# Side-chain choices in a minibinder against a Flavobacteriaceae response regulatory domain

The starting design is a 72-residue helical minibinder that rests mainly on its first and fourth helices against the target, a response regulatory domain-containing protein from Flavobacteriaceae.

Target sequence: MKYRNILLVNDTNDDAEIFVLVLNAISDKIRSSVESSALEALKKLQDSKLAPDIIFLDYNMPYLDGSGFLKLLRDIKGLKRIPVVLYSRDSGLMIEEAMTKFNGVQFLKKRTNFRKLFKSLQNIIISEKPEEKFSF

Starting binder: MKLEDLSPEERKGAYKFYIAMKFYALDKGLKRILAMTFKQAVEFLGSLSPEQFAAFKAKVEEFQREAEEADQ

Predicted starting complex, target first:
């Protein structure tokens, strides 16, 4: 398993809950934390109160300064290369600029289909070779 | 039906359907379903007649197919 400790920065309770439920469906060995504020997440990361190995950042949060978040994150000792996934309804110029400017930044499109979100998260978090068959 | 009555395989399948229910409820604004825990969802589904369950399952599955097409 490539990543085990996942941080989701997301201010919408229902969206965050569904994301965590999907993670739990992928593996019971995944540990996740949800932070509703990008600023508070950065404070906890600086204080070592959170120790993720990958961060999912909801790029649709209102008042988010995504470039500022990434710049500050990359200045935290030990987190300079932590993978960041920009989680958004659409890719756009700001997302493309972030992926160009910062190493280890990728994009994940928000899905309304469970199967597509499950497969996308599985591919990011688990080794590329293992694939769990999806069924109801 | 209660959560503890499910086999591990049944629980895994119910959990996946519970997630699909949450996606459906989010799209349709169904606050009661959105508020359900997994345990509550299993009890809710178990309270349905076989006909009611089949109809509800069909709606959730239809939404997933429509969402998949929209996500392309």
């Amino acid at each position: 398993m490539k990543y085990r400790n996942i941080l989701l920065v997301n201010d919408t309770n229902d969206d965050a809950e569904i994301f965590v439920l999907v993670l739990n469906a992928i593996s019971d060995k995944i540990r996740s934390s949800v932070e509703s504020s990008a600023l508070e997440a950065l404070k906890k990361l600086q204080d070592s109160k959170l120790a993720p190995d990958i961060i999912f950042l909801d790029y649709n949060m209102p008042y988010l300064d995504g470039s500022g978040f990434l710049k500050l994150l990359r200045d935290i000792k030990g987190l300079k290369r932590i993978p960041v996934v920009l989680y958004s309804r659409d890719s756009g110029l700001m997302i493309e600029e972030a992926m160009t400017k910062f190493n280890g930044v990728q994009f994940l499109k928000k899905r309304t289909n469970f199967r597509k979100l499950f497969k996308s998260l599985q591919n990011i978090i688990i080794s590329e070779k293992p694939e769990e068959k999806f069924s109801f | 039906m209660k959560l503890e009555d499910l086999s591990p395989e049944e629980r895994k399948g119910a959990y996946k359907f519970y997630i699909a229910m949450k996606f459906y409820a989010l799209d349709k604004g169904l606050k009661r379903i959105l508020a359900m825990t997994f345990k509550q969802a299993v009890e809710f589904l178990g309270s349905l007649s076989p006909e009611q369950f089949a109809a509800f399952k069909a709606k959730v599955e239809e939404f997933q197919r429509e969402a998949e097409e929209a996500d392309q």

Binder helix 1 lays Y15, Y18, I19, F23 and L26 across a hydrophobic patch formed by the target's I18, L21, V22 and F114. Beside that patch, binder K22 forms a salt bridge with target E17, and L34 from binder helix 2 meets target D14. Helix 4 and the binder's tail follow a more polar stretch, the target's R111 to N113 loop and the helix after it.

Every structure and binding effect here is computed, with nothing measured at the bench. Each step mutates the template, meaning the best design up to that point, and is compared with it.

## Around the target's N113 and F114

The first step is A to Q at position 20 in helix 1, where the alanine lies against target F136. The variant is predicted to bind more tightly and becomes the template. Q20 only grazes target F114, but binder Q64 gains a hydrogen bond to the backbone of target T112. Meanwhile, binder K12, F23 and E61 lose their contacts with target E132, V22 and F136, respectively. The longer side chain may shift how the surfaces meet, though the contacts give no clear reason for the gain.

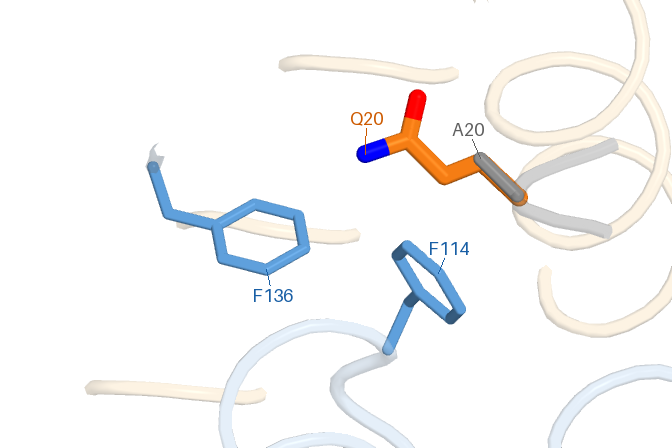
A to Q at position 20 near target F114 and F136, with the old side chain in gray, the new one in orange and target residues in blue. Each close-up shows one of several predicted models, with close polar atoms joined by dashes; the text follows the consensus of the predictions, so the two can differ.

The next step pairs A to T at position 67 with Q to N at position 72. A67, in helix 4, sits against target T112 and N113, while Q72 at the binder's tip brushes target K116. Predicted binding is tighter, so both mutations go into the template. T67 keeps the alanine's contacts and adds a hydrogen bond to N113, and N72 hydrogen-bonds to K116. Binder F23 also picks up target V22 and N113, although Q64 gives up its bond to target T112. A small hydroxyl-bearing side chain plausibly suits this polar loop, but neither mutation can be credited alone.

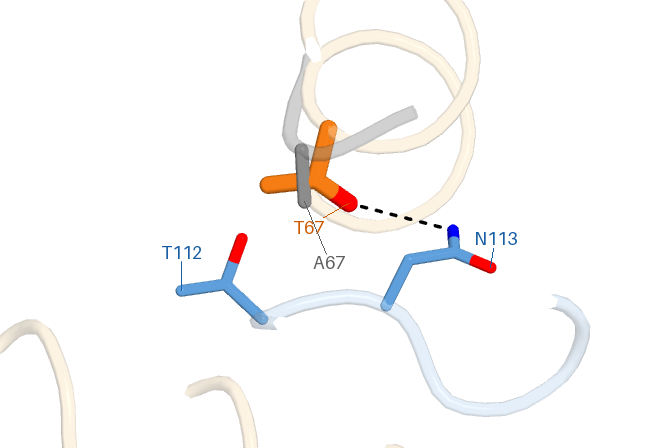
A to T at position 67, beside target T112 and N113.

## The target's loop and hydrophobic patch

Q to W at position 64 replaces a helix 4 glutamine that hydrogen-bonds to target N113 and to the backbone of target F114. This variant is predicted to bind far more weakly, and it cannot be placed reliably on the target. The likely trouble is that a bulky indole cannot reproduce the bonding of a slim amide, which both donates and accepts hydrogen bonds.

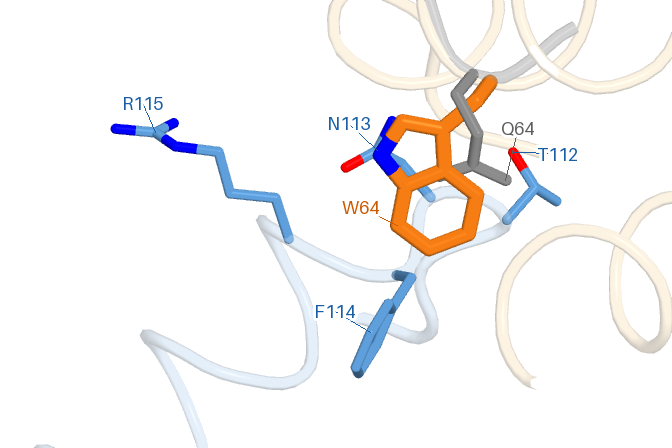
Q to W at position 64, overlaid on the template's pose near target T112, N113, F114 and R115.

On helix 1, F to Q at position 23 changes a ring that nestles among target I18, V22, T112, N113, F114 and L117. Much weaker binding is predicted, with no dependable arrangement of the complex. The phenylalanine bridges the target's helices and loop, and a flexible polar side chain probably cannot fill that largely nonpolar hollow.

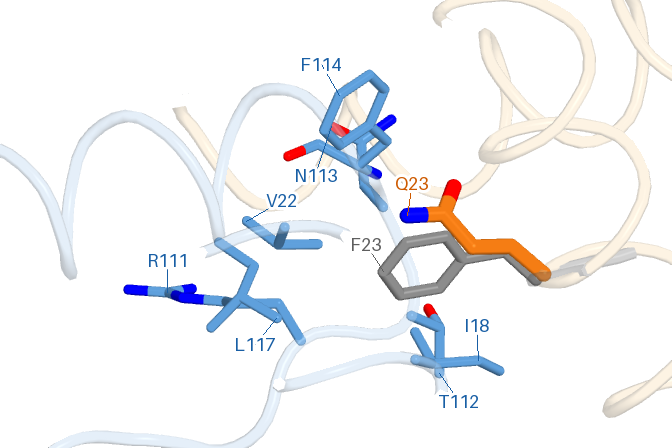
F to Q at position 23, overlaid on the template's pose among target I18, V22, F114 and L117.

Q to I at position 64 puts a branched hydrocarbon where the glutamine bonds to target N113 and F114. The prediction is for far weaker binding. I64 retains the hydrogen bond from its own backbone to N113, but the side-chain bonds are gone, and a new contact between binder E68 and N113 does not compensate. This suggests that the amide itself matters.

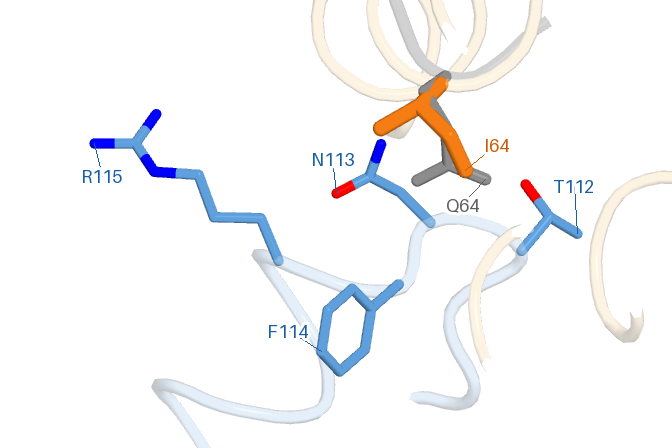
Q to I at position 64, with target T112, N113, F114 and R115.

I to M at position 19 alters a helix 1 residue lying against target L21 and F114. The methionine variant is predicted to bind much more weakly. M19 keeps those neighbors and even reaches target V22, yet binder Y15 loses its packing and hydrogen bond with L21, and binder K16 comes off F114. A longer, more flexible side chain may unsettle the helix despite being hydrophobic.

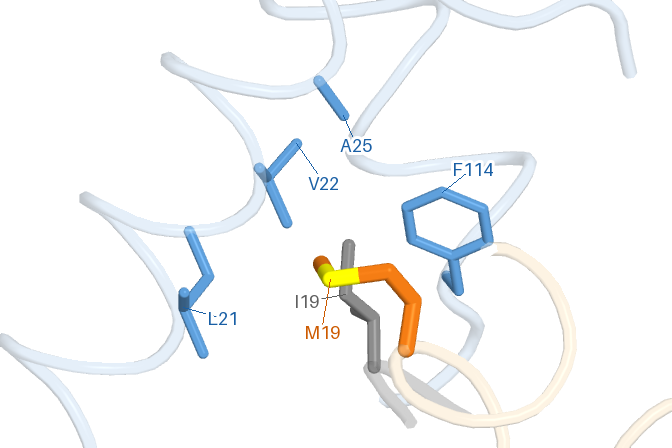
I to M at position 19, facing target L21, V22, A25 and F114.

Q to L at position 64 keeps roughly the size of the glutamine that bonds to target N113 and F114. It is predicted to bind far more weakly than the template. L64 holds only the bond from its backbone to N113, and binder K16 loses contact with F114. Since leucine and isoleucine fare alike despite their different branching, the missing polar group is a likelier cause than shape.

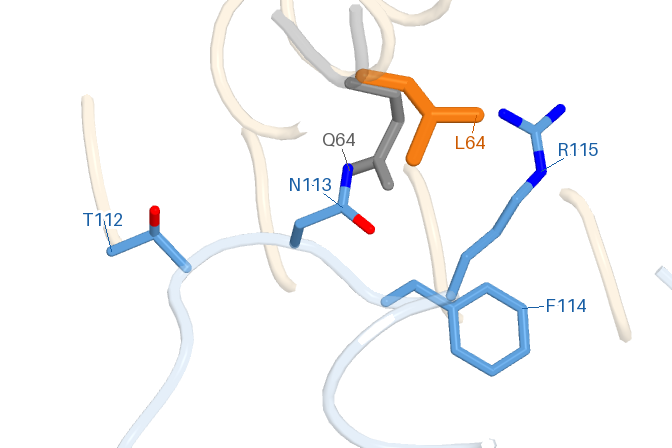
Q to L at position 64, beside target T112, N113, F114 and R115.

With I to E at position 19, an acid takes the isoleucine's place against target L21 and F114. Predicted binding is far weaker, and the model finds no convincing placement for the binder. Burying a carboxylate there would presumably strip away its water without offering it a partner.

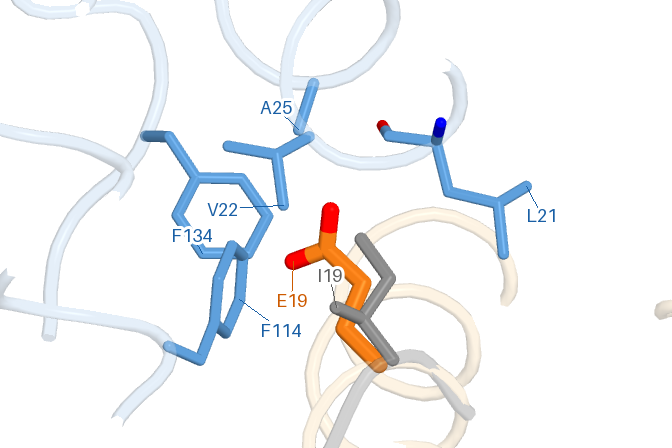
I to E at position 19, overlaid on the template's pose near target L21, V22 and F114.

## The binder's tail and the face of helices 1 and 2

The following step combines E to D at position 68 with D to Y at position 71. In the template, E68 on helix 4 forms a salt bridge with target R115, D71 in the tail forms one with target R111, and both hydrogen-bond through their backbones to target K116. The pair is predicted to bind more weakly. D68 switches its salt bridge to K116, while Y71 loses R111 and only skims K116. Binder F23 also slips off target V22 and L117. Removing an acid beside this basic stretch could be the cost, but the step does not separate the mutations.

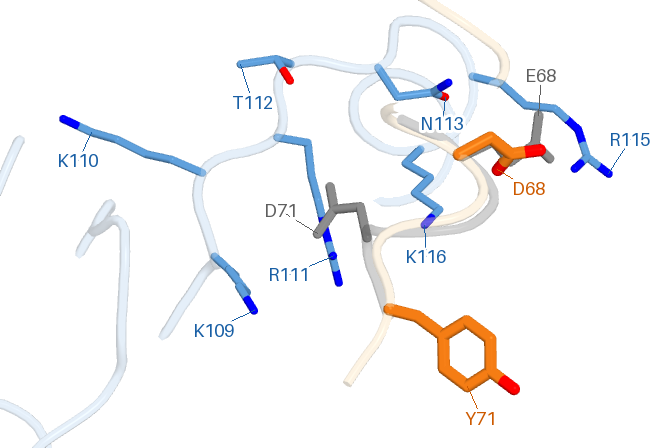
E to D at position 68 and D to Y at position 71, near target R111, R115 and K116.

Y to F at position 15 comes together with L to I at position 34. Y15, in helix 1, lies against target L21 and A25 and hydrogen-bonds to the L21 backbone, while L34 in helix 2 touches target D14. Weaker binding is predicted. Both new residues keep the packing, but F15 has no hydroxyl for the hydrogen bond, and binder K16 loses target F114. The missing bond is a reasonable suspect, although the changed branching at position 34 may contribute.

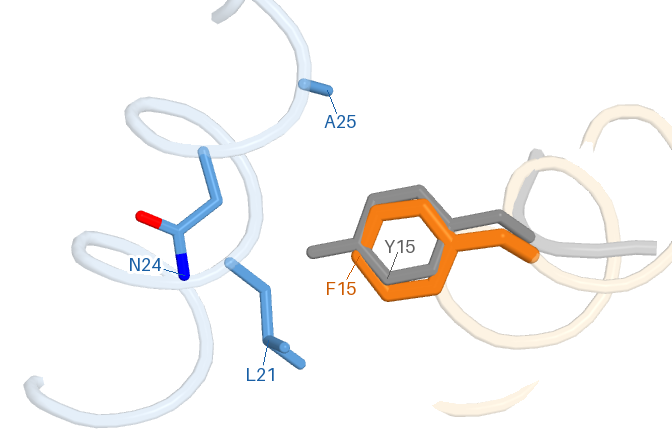
Y to F at position 15, with target L21, N24 and A25.

F to Y at position 23 adds a hydroxyl to the ring seated among target I18, V22, F114, L117 and the loop. The result is predicted to bind much more weakly. Y23 still meets target I18, T112, N113 and F114 but no longer reaches V22 or L117, and binder Q20, L26 and T67 each lose packing too. The hydroxyl probably keeps the ring from settling into the nonpolar end of its site.

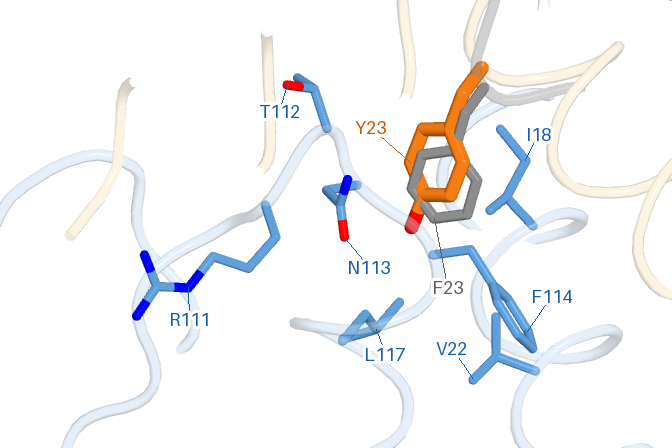
F to Y at position 23, among target I18, V22, T112, N113, F114 and L117.

L to F at position 34 enlarges the helix 2 residue next to target D14. This design is predicted to bind more weakly. F34 extends its reach to target E17 and I18, and binder L26 gains D14, but binder Y15 loses its hold on target L21 and K16 leaves target F114. Extra bulk at one edge may tilt the binder away at the other, so more local contact need not help.

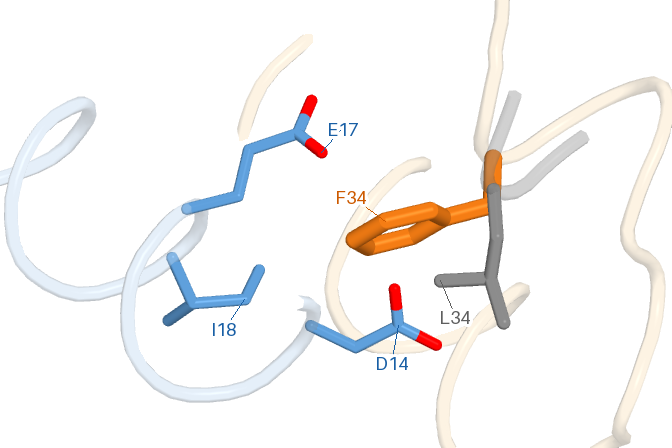
L to F at position 34, beside target D14, E17 and I18.

I to D at position 19 puts a short acid where isoleucine meets target L21 and F114. Far weaker binding is predicted, and no trustworthy bound structure emerges. As with glutamate, a charge facing the hydrophobic patch is the likely problem.

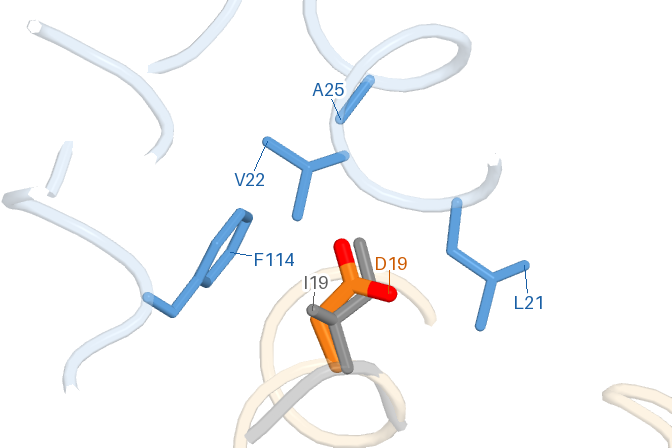
I to D at position 19, overlaid on the template's pose near target L21, V22, A25 and F114.

Another step joins F to Y at position 23 with L to K at position 26. Both helix 1 residues touch target I18, with F23 extending to target V22, F114, L117 and the loop. Together the mutations are predicted to weaken binding greatly. K26 trades I18 for a salt bridge with target D15, and Y23 again misses V22 and L117. The tyrosine alone is already very costly, so the lysine's own effect is unclear, but its salt bridge does not rescue the design.

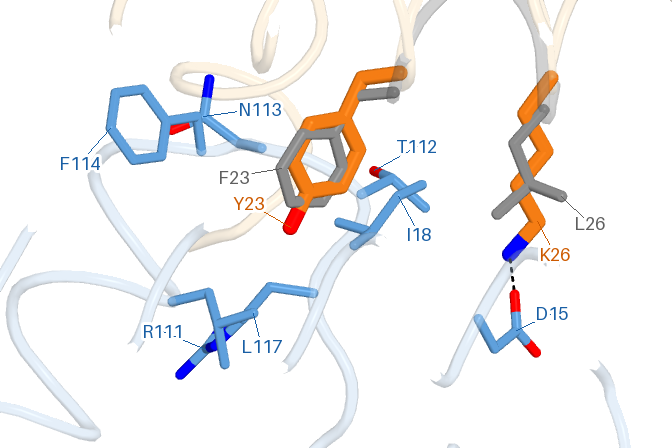
F to Y at position 23 and L to K at position 26, with target D15, I18, F114 and L117.

## Along the target's R111 to K116 stretch

E to G at position 68 removes the helix 4 side chain that pairs with target R115, at a residue whose backbone bonds to target K116. The variant is predicted to bind about as tightly as the template, which keeps E68. G68 makes only glancing contact with target N113 and K116. The salt bridge apparently adds little, as is common for charge pairs exposed to water.

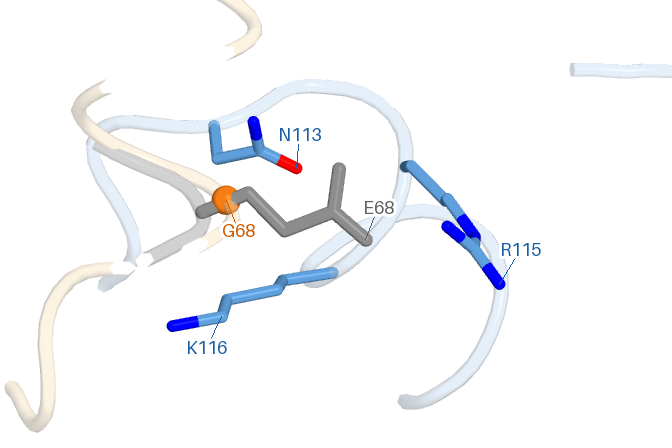
E to G at position 68, near target N113, R115 and K116.

I to T at position 19 keeps a beta-branched residue at the spot touching target L21 and F114. The computed outcome is much weaker binding. T19 retains both neighbors, and binder Y15 gains target N24, so the contacts alone do not explain it. Threonine is smaller and more polar, and probably covers the patch less well. Taken with methionine and the acids, this points to a need for both isoleucine's shape and its hydrophobicity.

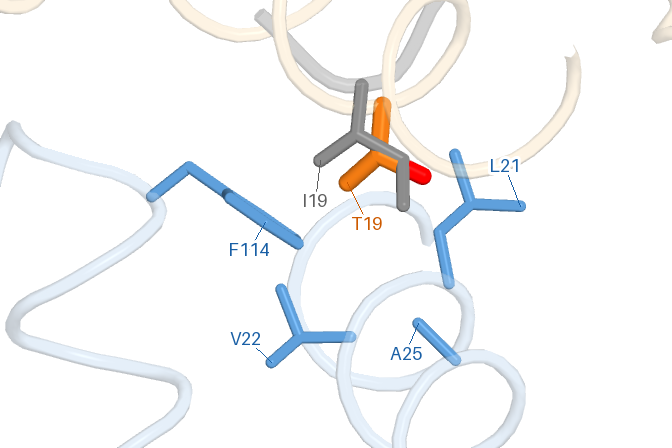
I to T at position 19, facing target L21, V22, A25 and F114.

Q to L at position 20 is paired with L to A at position 34. In the current template, Q20 rests against target F114 and L34 against target D14. This combination is predicted to bind far more weakly. L20 stays on F114, but A34 has no lasting contact with the target, and binder F23 loses target V22 and L117. Less support from helix 2 might loosen the ring's fit, though either mutation could be responsible.

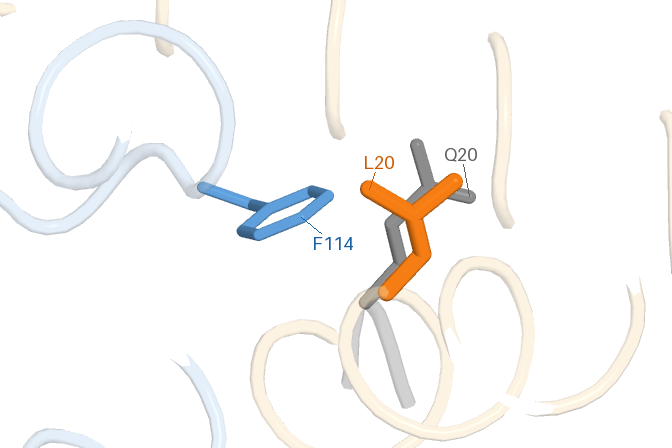
Q to L at position 20, beside target F114.

D to R at position 71 reverses the charge of the tail residue that lies against target R111 and K116 and forms a salt bridge with R111. Binding is predicted to be much weaker, and the binder's position on the target becomes uncertain. A long, positive side chain is probably repelled by these basic residues. That would also fit the earlier variant carrying tyrosine here, which likewise lacks the acid.

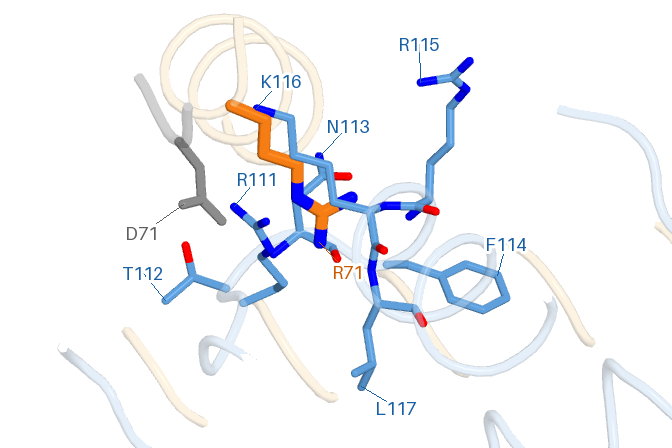
D to R at position 71, overlaid on the template's pose near target R111, R115 and K116.

K to Y at position 16 changes a helix 1 lysine that lies among target F114, F134 and F136. The tyrosine variant is predicted to bind more tightly and becomes the template. Y16 itself keeps only F114, while binder Y15 gains target N24 and binder I19 gains target V22. An uncharged aromatic ring plausibly suits this phenylalanine-rich surface better than lysine and lets helix 1 sit more snugly.

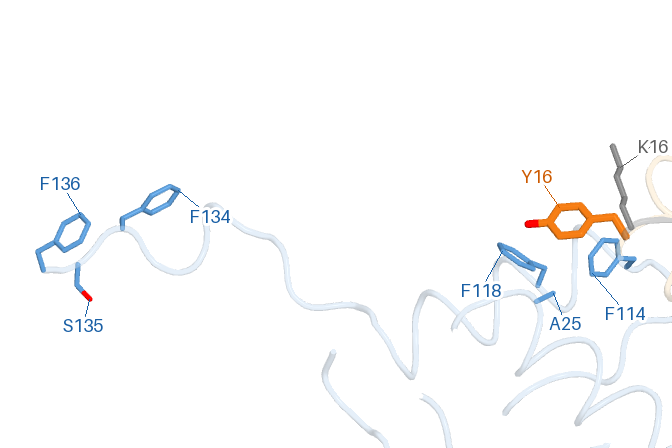
K to Y at position 16, with target A25, F114, F118, F134 and F136.

## The whole interface

The best design of the series carries Y16, Q20, T67 and N72. It is predicted to bind far more tightly than the start, and its interface is modelled with confidence.

Its sequence: MKLEDLSPEERKGAYYFYIQMKFYALDKGLKRILAMTFKQAVEFLGSLSPEQFAAFKAKVEEFQRETEEADN

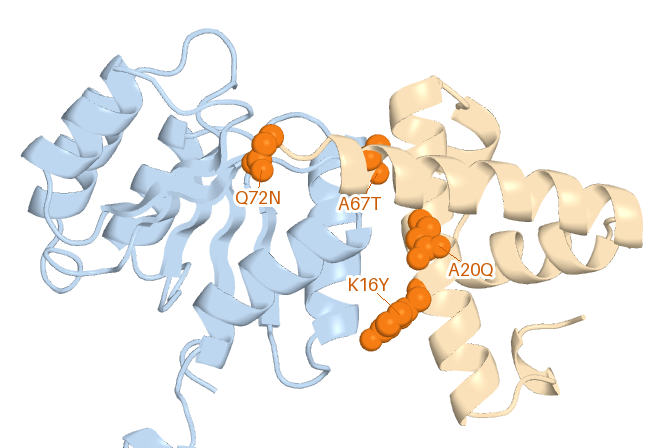
The whole final complex, with the target in pale blue, the binder in pale orange and side chains that differ from the start as orange spheres.

Against the target's hydrophobic patch, the predictions favor a closely fitted nonpolar center, with isoleucine at binder position 19 and phenylalanine at 23. Even methionine at 19 or tyrosine at 23 carries a large predicted cost. Around that center they favor tyrosine over lysine at 16, glutamine over alanine at 20, and a medium-sized leucine at 34. Tyrosine at 15 also looks worth keeping for its bond to the target backbone, though that evidence comes from a paired mutation.

Along the target's loop, the predictions favor polar partners, above all glutamine at binder position 64 for hydrogen bonding to target N113. Threonine at 67 and asparagine at 72 are favored as a pair, although only T67 keeps a steady contact in the final model. Aspartate is preferred at 71, near the target's basic residues, whereas the side chain at 68 appears dispensable. The changes to avoid, by these predictions, are polar groups at 19 or 23, hydrophobic replacements at 64, extra bulk at 34 and positive charge at 71.